The target is a possible transcriptional regulator from Hyphomicrobiales, or perhaps one domain of it: MRIRQLEFFVAVCETGSITQAAARLNVAQPALGLQLKSLEDQLGVVLLERTRRGAVPTEAGVIFLEEARHIIRRLSEVRRRLREFAGRQPRTITLGLTPSLTTVLTGRLLEIVPERLSNVRLQIFEEFSHTLLDRLGRGHLDLALAYSVPDGLKLRRKPLLQEVLFFVCAPGSPFDHPQPLPFADLTEPNFVMPSERDFVRQLVEETMAANRMTLKVPYQVESMQAMKELIARGMACGILPFGTIARELEAGILTVRPIVSPAITRTLSMVWSKDVAPAPQERQLATIIEELLAVMCQEHPAFTAPGSALIVSEPK

The starting design was a 64-residue minibinder: MKKTRDEKRLLMLAIYYYTMKRLRKAKSKEELEEIIKEAVEELKDLPGKEYAIRRIREYAKSKM

Modelled complex:
């Protein structure tokens, strides 16, 4: 079994097409197909199924895909570590942040990292939590800050803080009010939300279902900017974390109400691969991030330390 | 019957964000001072009031 065979298999799974995978990897399609057949023969299982729409993994192929990605990540890490040993060049660290954290954390990181980690070049990517976890699994990120990380993933995680979600509307909306919004009142507004893959949406809908309630969601949008635009125009309301709307709140473009009885809460975690030991520079960056978030928890009441009890108010 | 520190913190946040909205719309120094006075009283026994009061006063000062 050779690493190139794993790369071929993963490329077919990601593109859904042997032809496209061959093009992406700059190899002849018959050669790629032969290597995939050789891999299957060697393992004694069929990994790919041809369909009218291309190629998809079998049940065994899904299992092998996860392991193949892990092996490829391990080899990439070996090459990176040996290059670093052989040279004294700066290390690039790729950090994934959610939209809420990009807004509140990026400026501070870009000020502090050059001063405290002069050999580190920080690259920051903004994505929703589920996309960040997928990119970590593929080896496309070194580190991520993500919310509501599911159990059972092949990822390490460390809880960093807890926060509440806010009801968000346009100023002057019928829903704009000085008092907190009772959770039971969430059935009344029309909402804009991301897809059902989004962990924040899943949290809100699970909480609603546990209370035998359903949100009205006439708009589904994957863009945070588009969501905020719809809310600002008064076309819908939102349920969003503080960081995603901090600038709009400051500018008076959006307004918020805390949700109570119960509050809706989420846990932010630092996440990295289980199978890759962090480099010293990655551990140092992790420490800086922890320090910044600790300060943020002390300075901003929307955040609390991990393990703090968040309340569920009794019904009136 | 809201009785926990966390629920009082959420009330503090409601007062804070509403106060910031009022401060943005204020047109005079006298109006700013009245808004601050009302907010300080409403925040009186709430957790996190020191943060909220500091931010409110900083914003009002910058607007003058």
């Amino acid at each position: 079994m050779r690493i190139r065979q794993l790369e071929f298999f993963v490329a077919v799974c990601e593109t859904g097409s042997i032809t496209q995978a061959a093009a992406r990897l700059n190899v002849a399609q018959p050669a790629l197909g032969l290597q995939l057949k050789s891999l299957e023969d060697q393992l004694g299982v069929v990994l790919l199924e041809r369909t009218r729409r291309g190629a998809v993994p079998t049940e065994a192929g899904v299992i092998f895909l996860e392991e193949a990605r892990h092996i490829i990540r391990r080899l990439s890490e070996v090459r990176r570590r040996l290059r670093e040993f052989a040279g004294r060049q700066p290390r690039t660290i790729t950090l994934g942040l959610t939209p809420s954290l990009t807004t509140v954390l990026t400026g501070r990181l870009l000020e502090i990292v050059p001063e405290r980690l002069s050999n580190v070049r920080l690259q920051i990517f903004e994505e929703f939590s589920h996309t960040l976890l997928d990119r970590l699994g593929r080896g496309h990120l070194d580190l991520a800050l993500a919310y509501s990380v599911p159990d059972g993933l092949k990822l390490r995680r460390k809880p960093l803080l807890q926060e509440v979600l806010f009801f968000v509307c346009a100023p002057g909306s019928p829903f704009d009010h000085p008092q907190p919004l009772p959770f039971a009142d969430l059935t009344e507004p029309n909402f804009v939300m991301p897809s059902e893959r989004d962990f924040v949406r899943q949290l809100v809908e699970e909480t609603m279902a546990a209370n035998r309630m359903t949100l009205k969601v006439p708009y589904q949008v994957e863009s945070m900017q588009a969501m905020k635009e719809l809310i600002a125009r008064g076309m819908a309301c939102g349920i969003l974390p503080f960081g995603t709307i901090a600038r709009e709140l400051e500018a008076g473009i959006l307004t918020v109400r805390p949700i109570v009885s119960p509050a809706i809460t989420r846990t932010l975690s630092m996440v990295w691969s289980k199978d890759v030991a962090p480099a010293p520079q990655e551990r140092q960056l992790a420490t800086i991030i922890e320090e910044l978030l600790a300060v943020m928890c002390q300075e901003h009441p929307a955040f609390t330390a991990p393990g703090s009890a968040l309340i569920v108010s009794e019904p009136k | 019957m809201k009785k926990t520190r966390d629920e009082k913190r959420l009330l503090m946040l409601a007062i804070y964000y509403y106060t910031m909205k009022r401060l943005r719309k204020a047109k005079s120094k006298e109006e700013l001072e009245e808004i601050i006075k009302e907010a300080v009283e409403e925040l009186k026994d709430l957790p996190g009031k020191e943060y909220a009061i500091r931010r409110i006063r900083e914003y009002a000062k910058s607007k003058m």

The site is largely made of proline-rich loops, with neighbouring strands and helices. Below, residues numbered up to 64 are the binder's, and all higher numbers are the target's. The binder's first helix lay across the site, with L10 against V164, P258 and V260, A14 against P180 and P258, and Y17 against F166, F242, L249 and V256. From the third helix, Y51 reached the stretch from E299 to P301. Every structure and outcome here was computed, and none was measured.

The first mutant combined D6E with Y51K, and predicted binding improved. On the first helix, D6 had rested against L310, while E6 only grazed V164. K51 gave up the tyrosine's contacts with E299 and P301, lay along Q298 and H300, and hydrogen-bonded to the backbone of C297. That bond may have helped, but the whole binder also shifted, so neither mutation can take the credit. Both went into the working design.

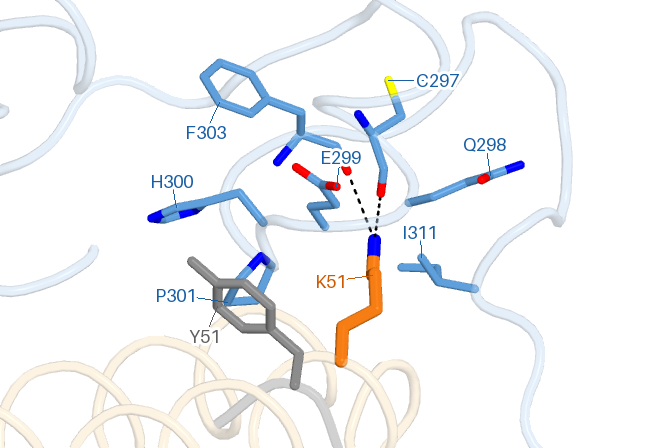
Y51K beside target residues C297 to P301, with the old side chain in gray, the new one in orange and the target's residues in blue. In every panel, a dashed line is a polar contact in that particular model; the discussion ignores those that don't recur across predictions.

With L10M, predicted affinity rose sharply. Methionine kept the leucine's contacts with V164, P258 and V260 and reached I259 and A263 as well. Its longer, unbranched side chain probably follows this hydrophobic surface more closely. Nearby, E6 settled against P262 and A263 and formed a hydrogen bond to the A263 backbone. M10 was carried forward.

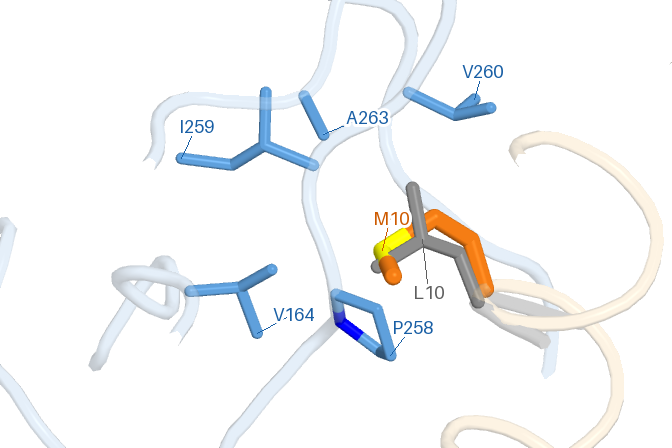
L10M among target residues V164, P258, I259, V260 and A263.

Y17L left predicted binding essentially unchanged. Leucine still met F166, F242 and V256, and traded L249 for P258. This patch seems to need hydrophobic bulk more than an aromatic ring or a hydroxyl. With nothing gained, the working design kept Y17.

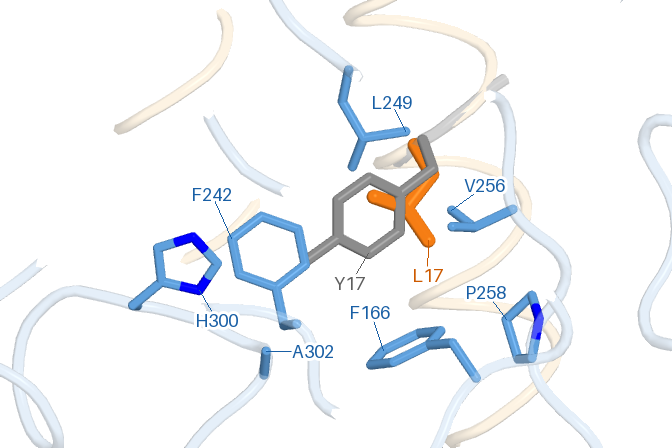
Y17L with target residues F166, F242, L249, V256 and P258.

The mutant carrying E6L and A14V was predicted to bind far more weakly. It could not be placed reliably on the target, so its contacts are unknown. Leucine cannot make a side-chain hydrogen bond to A263, and a branched valine may crowd the spot where alanine met P180 and P258. Either could have contributed, and neither was kept.

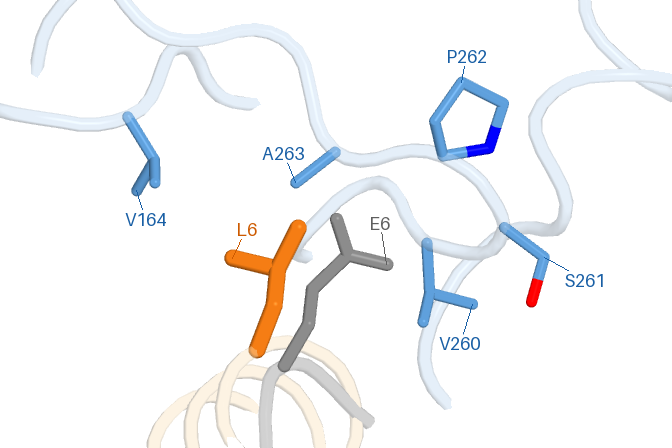
E6L, laid onto the earlier design's pose, near target residues V260 to A263.

E7I together with Y18I also gave a much poorer predicted binder. Both isoleucines stayed in touch with the old partners on the target, V260 for position 7 and P178 for position 18, but the hydrogen bond from E7 to S261 disappeared. That loss may matter, as may replacing a broad ring beside a proline, though the contacts hardly account for so large a drop.

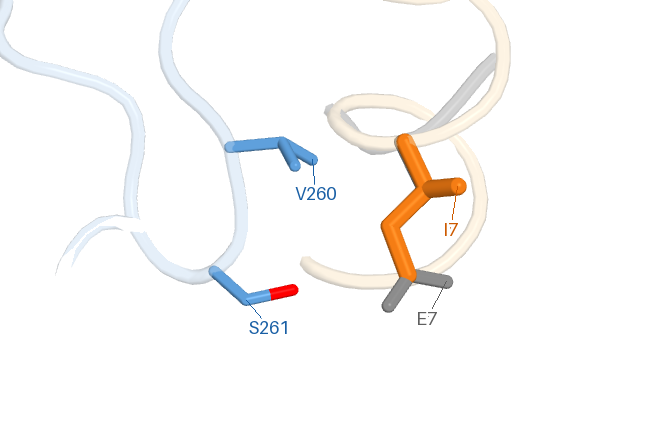
E7I next to target residues V260 and S261.

Predicted affinity fell steeply with R9M and A14E, and the mutant had no dependable position on the target. R9 had only brushed the loop from P301 to T304, whereas A14 sat directly against P180 and P258. Pushing a carboxylate between those prolines is a plausible cause, although the effect of R9M was not separated from it.

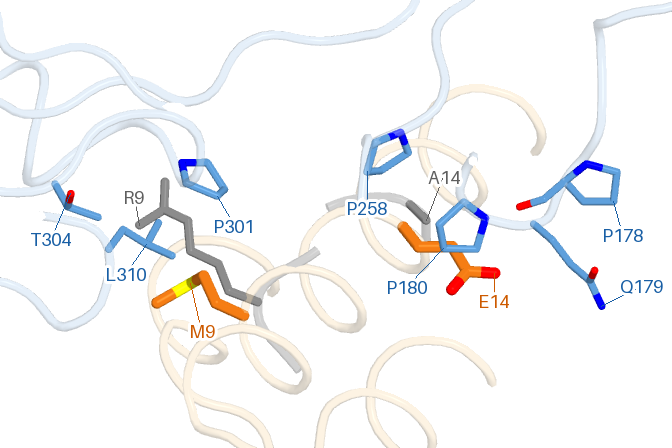
A14E and R9M, with target residues including P180, P258, P301 and T304.

R24H reduced predicted binding. Arginine, further along the first helix, had hydrogen-bonded to the backbone of L249 and touched G252. Histidine bonded to the backbone of E250 and touched A251 instead. One hydrogen bond thus replaced another, which suggests that arginine's reach or positive charge was worth something beside the acidic E250. R24 stayed.

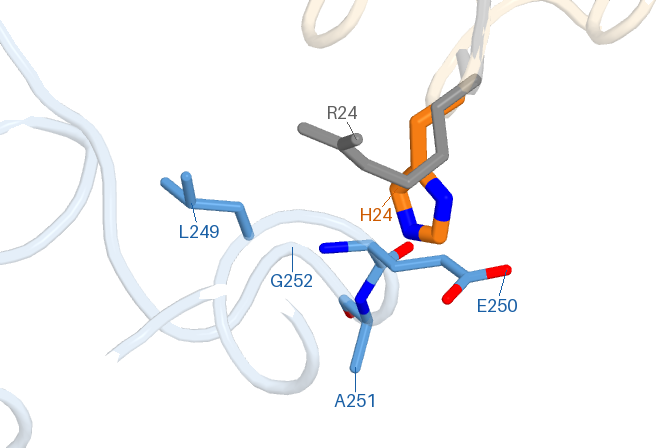
R24H alongside target residues L249 to G252.

For A14S with R55Q, predicted affinity was about the same. Serine preserved the contacts with P180 and P258 and added a hydrogen bond to the backbone of P178. On the third helix, R55 had leaned on H300, while Q55 moved to E299 and bonded to its backbone. New hydrogen bonds need not pay off, since polar groups give up water to make them. The working design did not change.

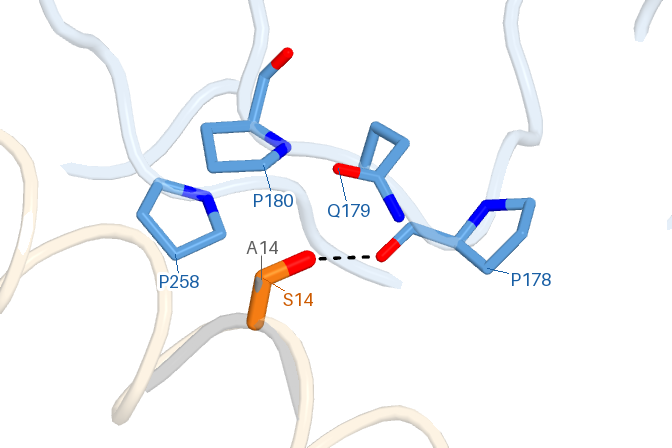
A14S among target residues P178, Q179, P180 and P258.

Pairing Y17I with R55W lowered predicted affinity. Isoleucine touched F166, V256 and P258, but lost L249 and also F242, which both tyrosine and leucine had reached. Tryptophan spread from H300 onto E299 and P301 and bonded to the E299 backbone. The missing F242 contact may explain the decline, but the bulky tryptophan cannot be ruled out. Both were set aside.

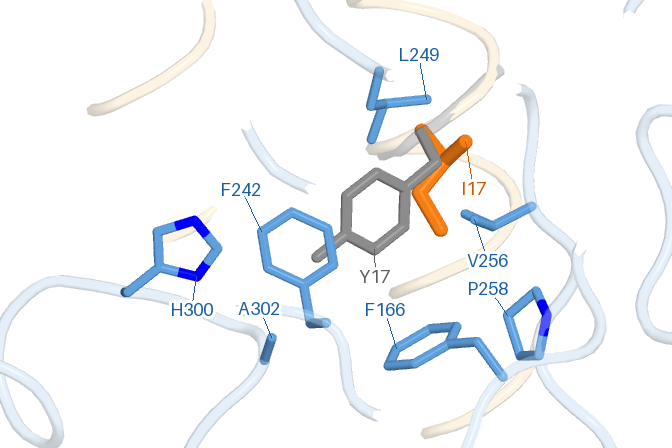
Y17I with target residues F166, F242, L249, V256 and P258.

The K51Q and R55L mutant was predicted to bind more tightly. K51 had by now been lying along Q298 to P301, bonded to the backbones of C297 and F303. Glutamine touched less of this stretch, retaining P301 and bonding to the backbones of C297 and Q298. L55 left H300 for E299 and P301, where a nonpolar side chain should suit the proline ring. Elsewhere, the target's E250 gained a salt bridge with R24 and a hydrogen bond with Y59, and A14 picked up Q179, although L13 lost F166 and Y17 lost L249. The gain belongs to the pair, and both entered the working design.

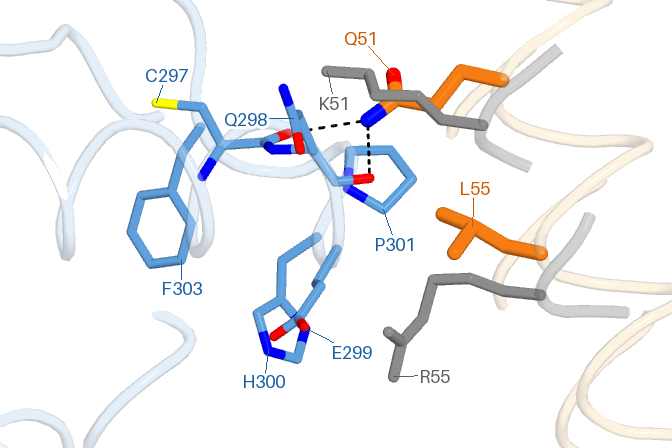
K51Q and R55L against target residues C297 to P301 and F303.

E6D with M10V greatly reduced predicted binding. E6 had been bonding to the backbones of S261 and A263, but the shorter aspartate made neither bond and only skimmed I311. Valine held P180, P258 and V260 while losing V164, I259 and A263. Each mutation kept the chemical class and shortened the side chain, so reach appears to matter in this corner. E6 and M10 remained.

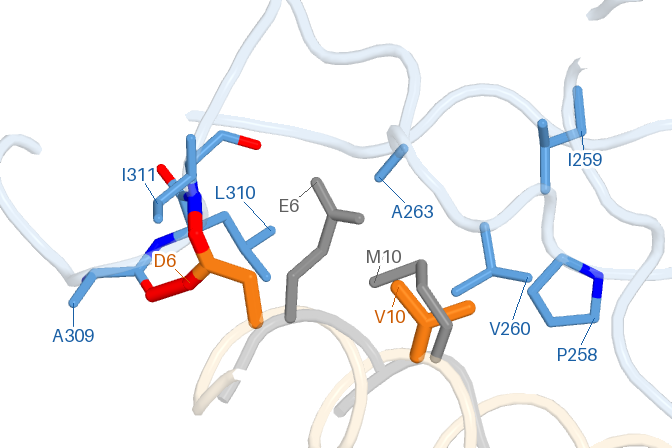
M10V and E6D, with target residues including P258, I259, V260, A263 and I311.

L13I plus K21Q made a poorer predicted binder. In the middle of the first helix, isoleucine kept the leucine's contacts with P258 and P301 and added F166. Glutamine preserved the lysine's hydrogen bond to T255 but, being neutral, lost the salt bridge to D176. That is the most obvious cost, though M10 also slipped off I259 and Y59 lost its bond to E250. The pair was dropped.

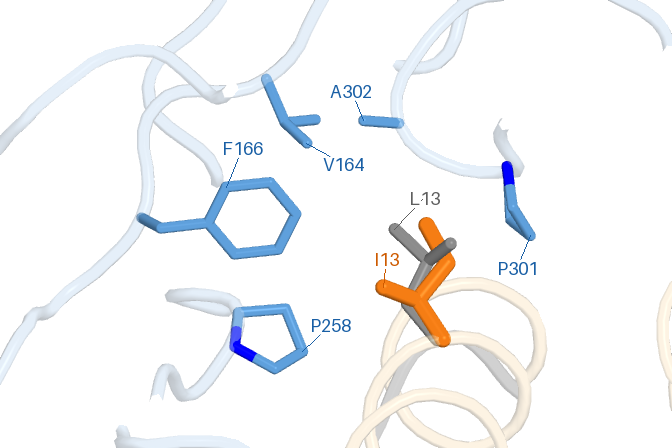
L13I near target residues V164, F166, P258, P301 and A302.

With A14W alone, predicted affinity was far lower. Tryptophan touched everything alanine had, namely Q179, P180 and P258, and P178 too. Its neighbours suffered, however: E6 lost its bond to S261, E7 left V260 and M10 left P180. The large ring probably wedged the helix away from the target, so extra contact at one position cost contact at others. A14 was retained.

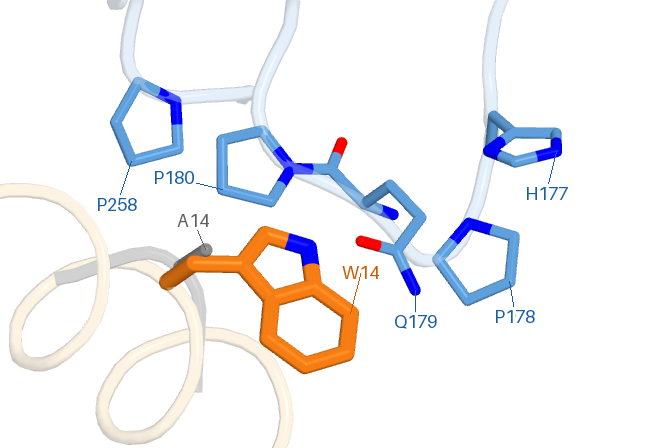
A14W against target residues H177 to P180 and P258.

Predicted binding was reduced by L11V and L55K. Valine still touched P180, as L11 had, while K55 kept E299 but lost P301. Placing a positive charge beside that glutamate produced no salt bridge. E6 also lost its bond to S261, and new contacts from R5 to A309 and from R24 to the E250 backbone evidently did not compensate. Both leucines stayed.

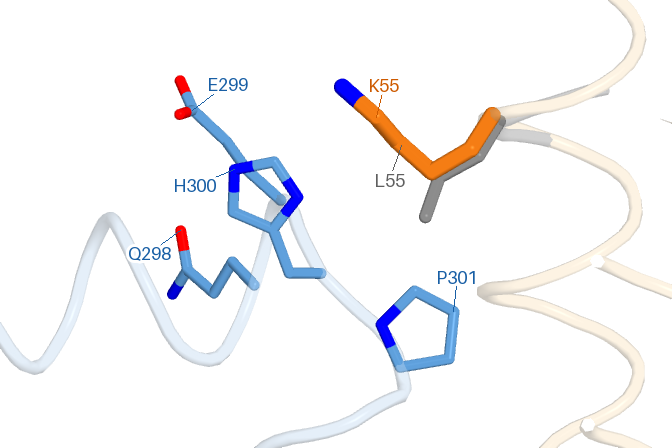
L55K beside target residues Q298 to P301.

The combination of E6R and A14K was predicted to bind much more weakly. No trustworthy bound arrangement emerged, so any explanation rests on the earlier structure. Arginine reversed the charge of a residue that had bonded to the S261 and A263 backbones, and lysine put a long, charged chain into alanine's narrow space. Neither was adopted.

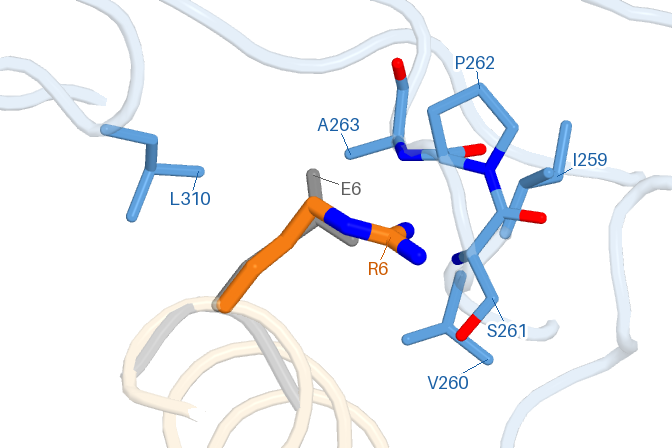
E6R, laid onto the earlier design's pose, near target residues I259 to A263 and L310.

When E6L was paired with R54F, predicted affinity fell. Leucine touched A263 but lost P262 and the glutamate's backbone bonds, and M10 lost P180 and I259. On the third helix, R54 had bonded to the backbone of Q298, whereas phenylalanine found no lasting partner. Both mutations removed polar anchors, and neither was kept. The milder drop than for E6L with A14V hints that valine contributed to that earlier result.

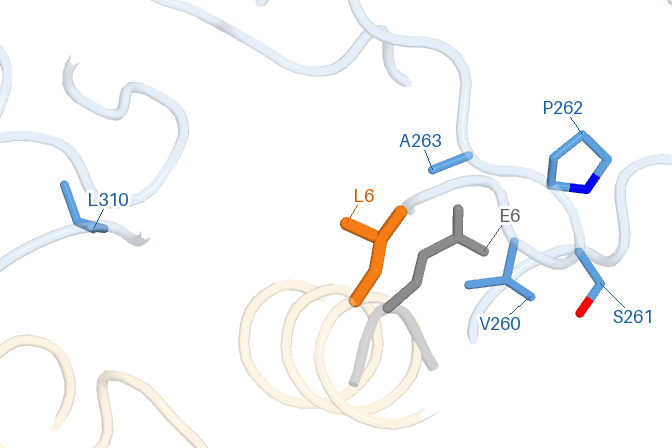
E6L near target residues V260 to A263 and L310.

A14M with Y18E gave lower predicted affinity. Methionine kept the alanine's contacts and extended to P178 and R257, while glutamate touched P178 as the tyrosine had. The contacts alone do not explain the decline. A flexible methionine may fit here more easily than tryptophan while still crowding the space, or glutamate may be a poorer partner for the proline. The working design was left as it was.

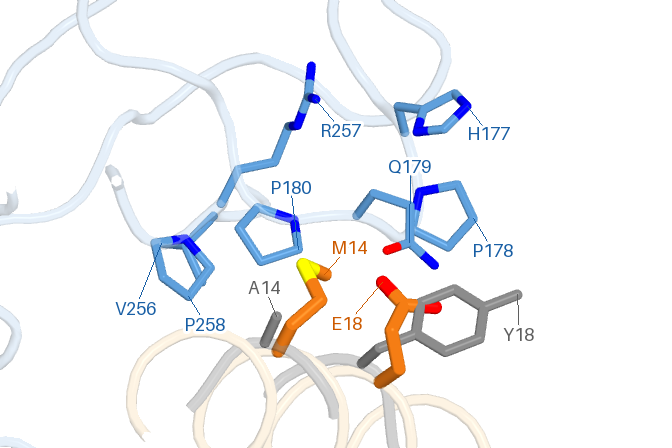
A14M and Y18E, with target residues H177 to P180 and V256 to P258.

The best design overall was the one reached with K51Q and R55L. It differed from the start by D6E, L10M, Y51Q and R55L, had a confidently modelled interface, and was predicted to bind far more tightly.

Its sequence: MKKTREEKRMLMLAIYYYTMKRLRKAKSKEELEEIIKEAVEELKDLPGKEQAIRLIREYAKSKM

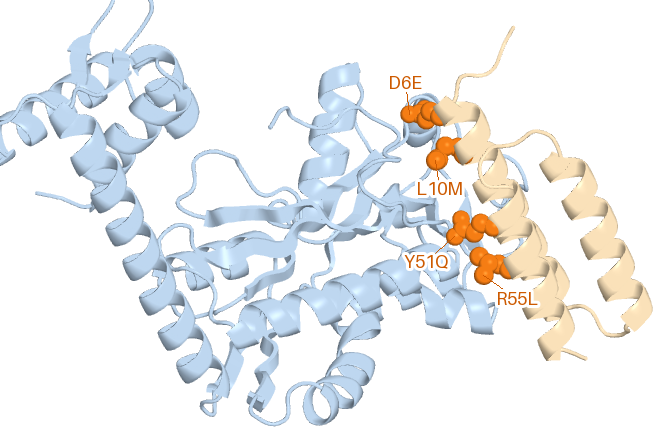
The whole final complex, with the target in pale blue, the binder in pale orange and the side chains that differ from the start as orange spheres.

For this target, the predictions favor a first helix that sits close to the surface. They call for a long, flexible hydrophobic side chain at position 10, with methionine reaching V164 and P258 to A263, and a small one, alanine or perhaps serine, at position 14. Position 17 accepts tyrosine or leucine against F166, F242 and V256. Around that core, the predictions favor arginine at 24 near E250 and, on evidence from paired mutations, glutamates at 6 and 7 for the S261 loop and lysine at 21 for D176. On the third helix they favor Q51 and R54 bonding to the target backbone around Q298, with L55 against P301. They argue against bulk or charge at 14, shortening 6 and 10, and trading hydrogen-bonding side chains at the rim for hydrophobic ones.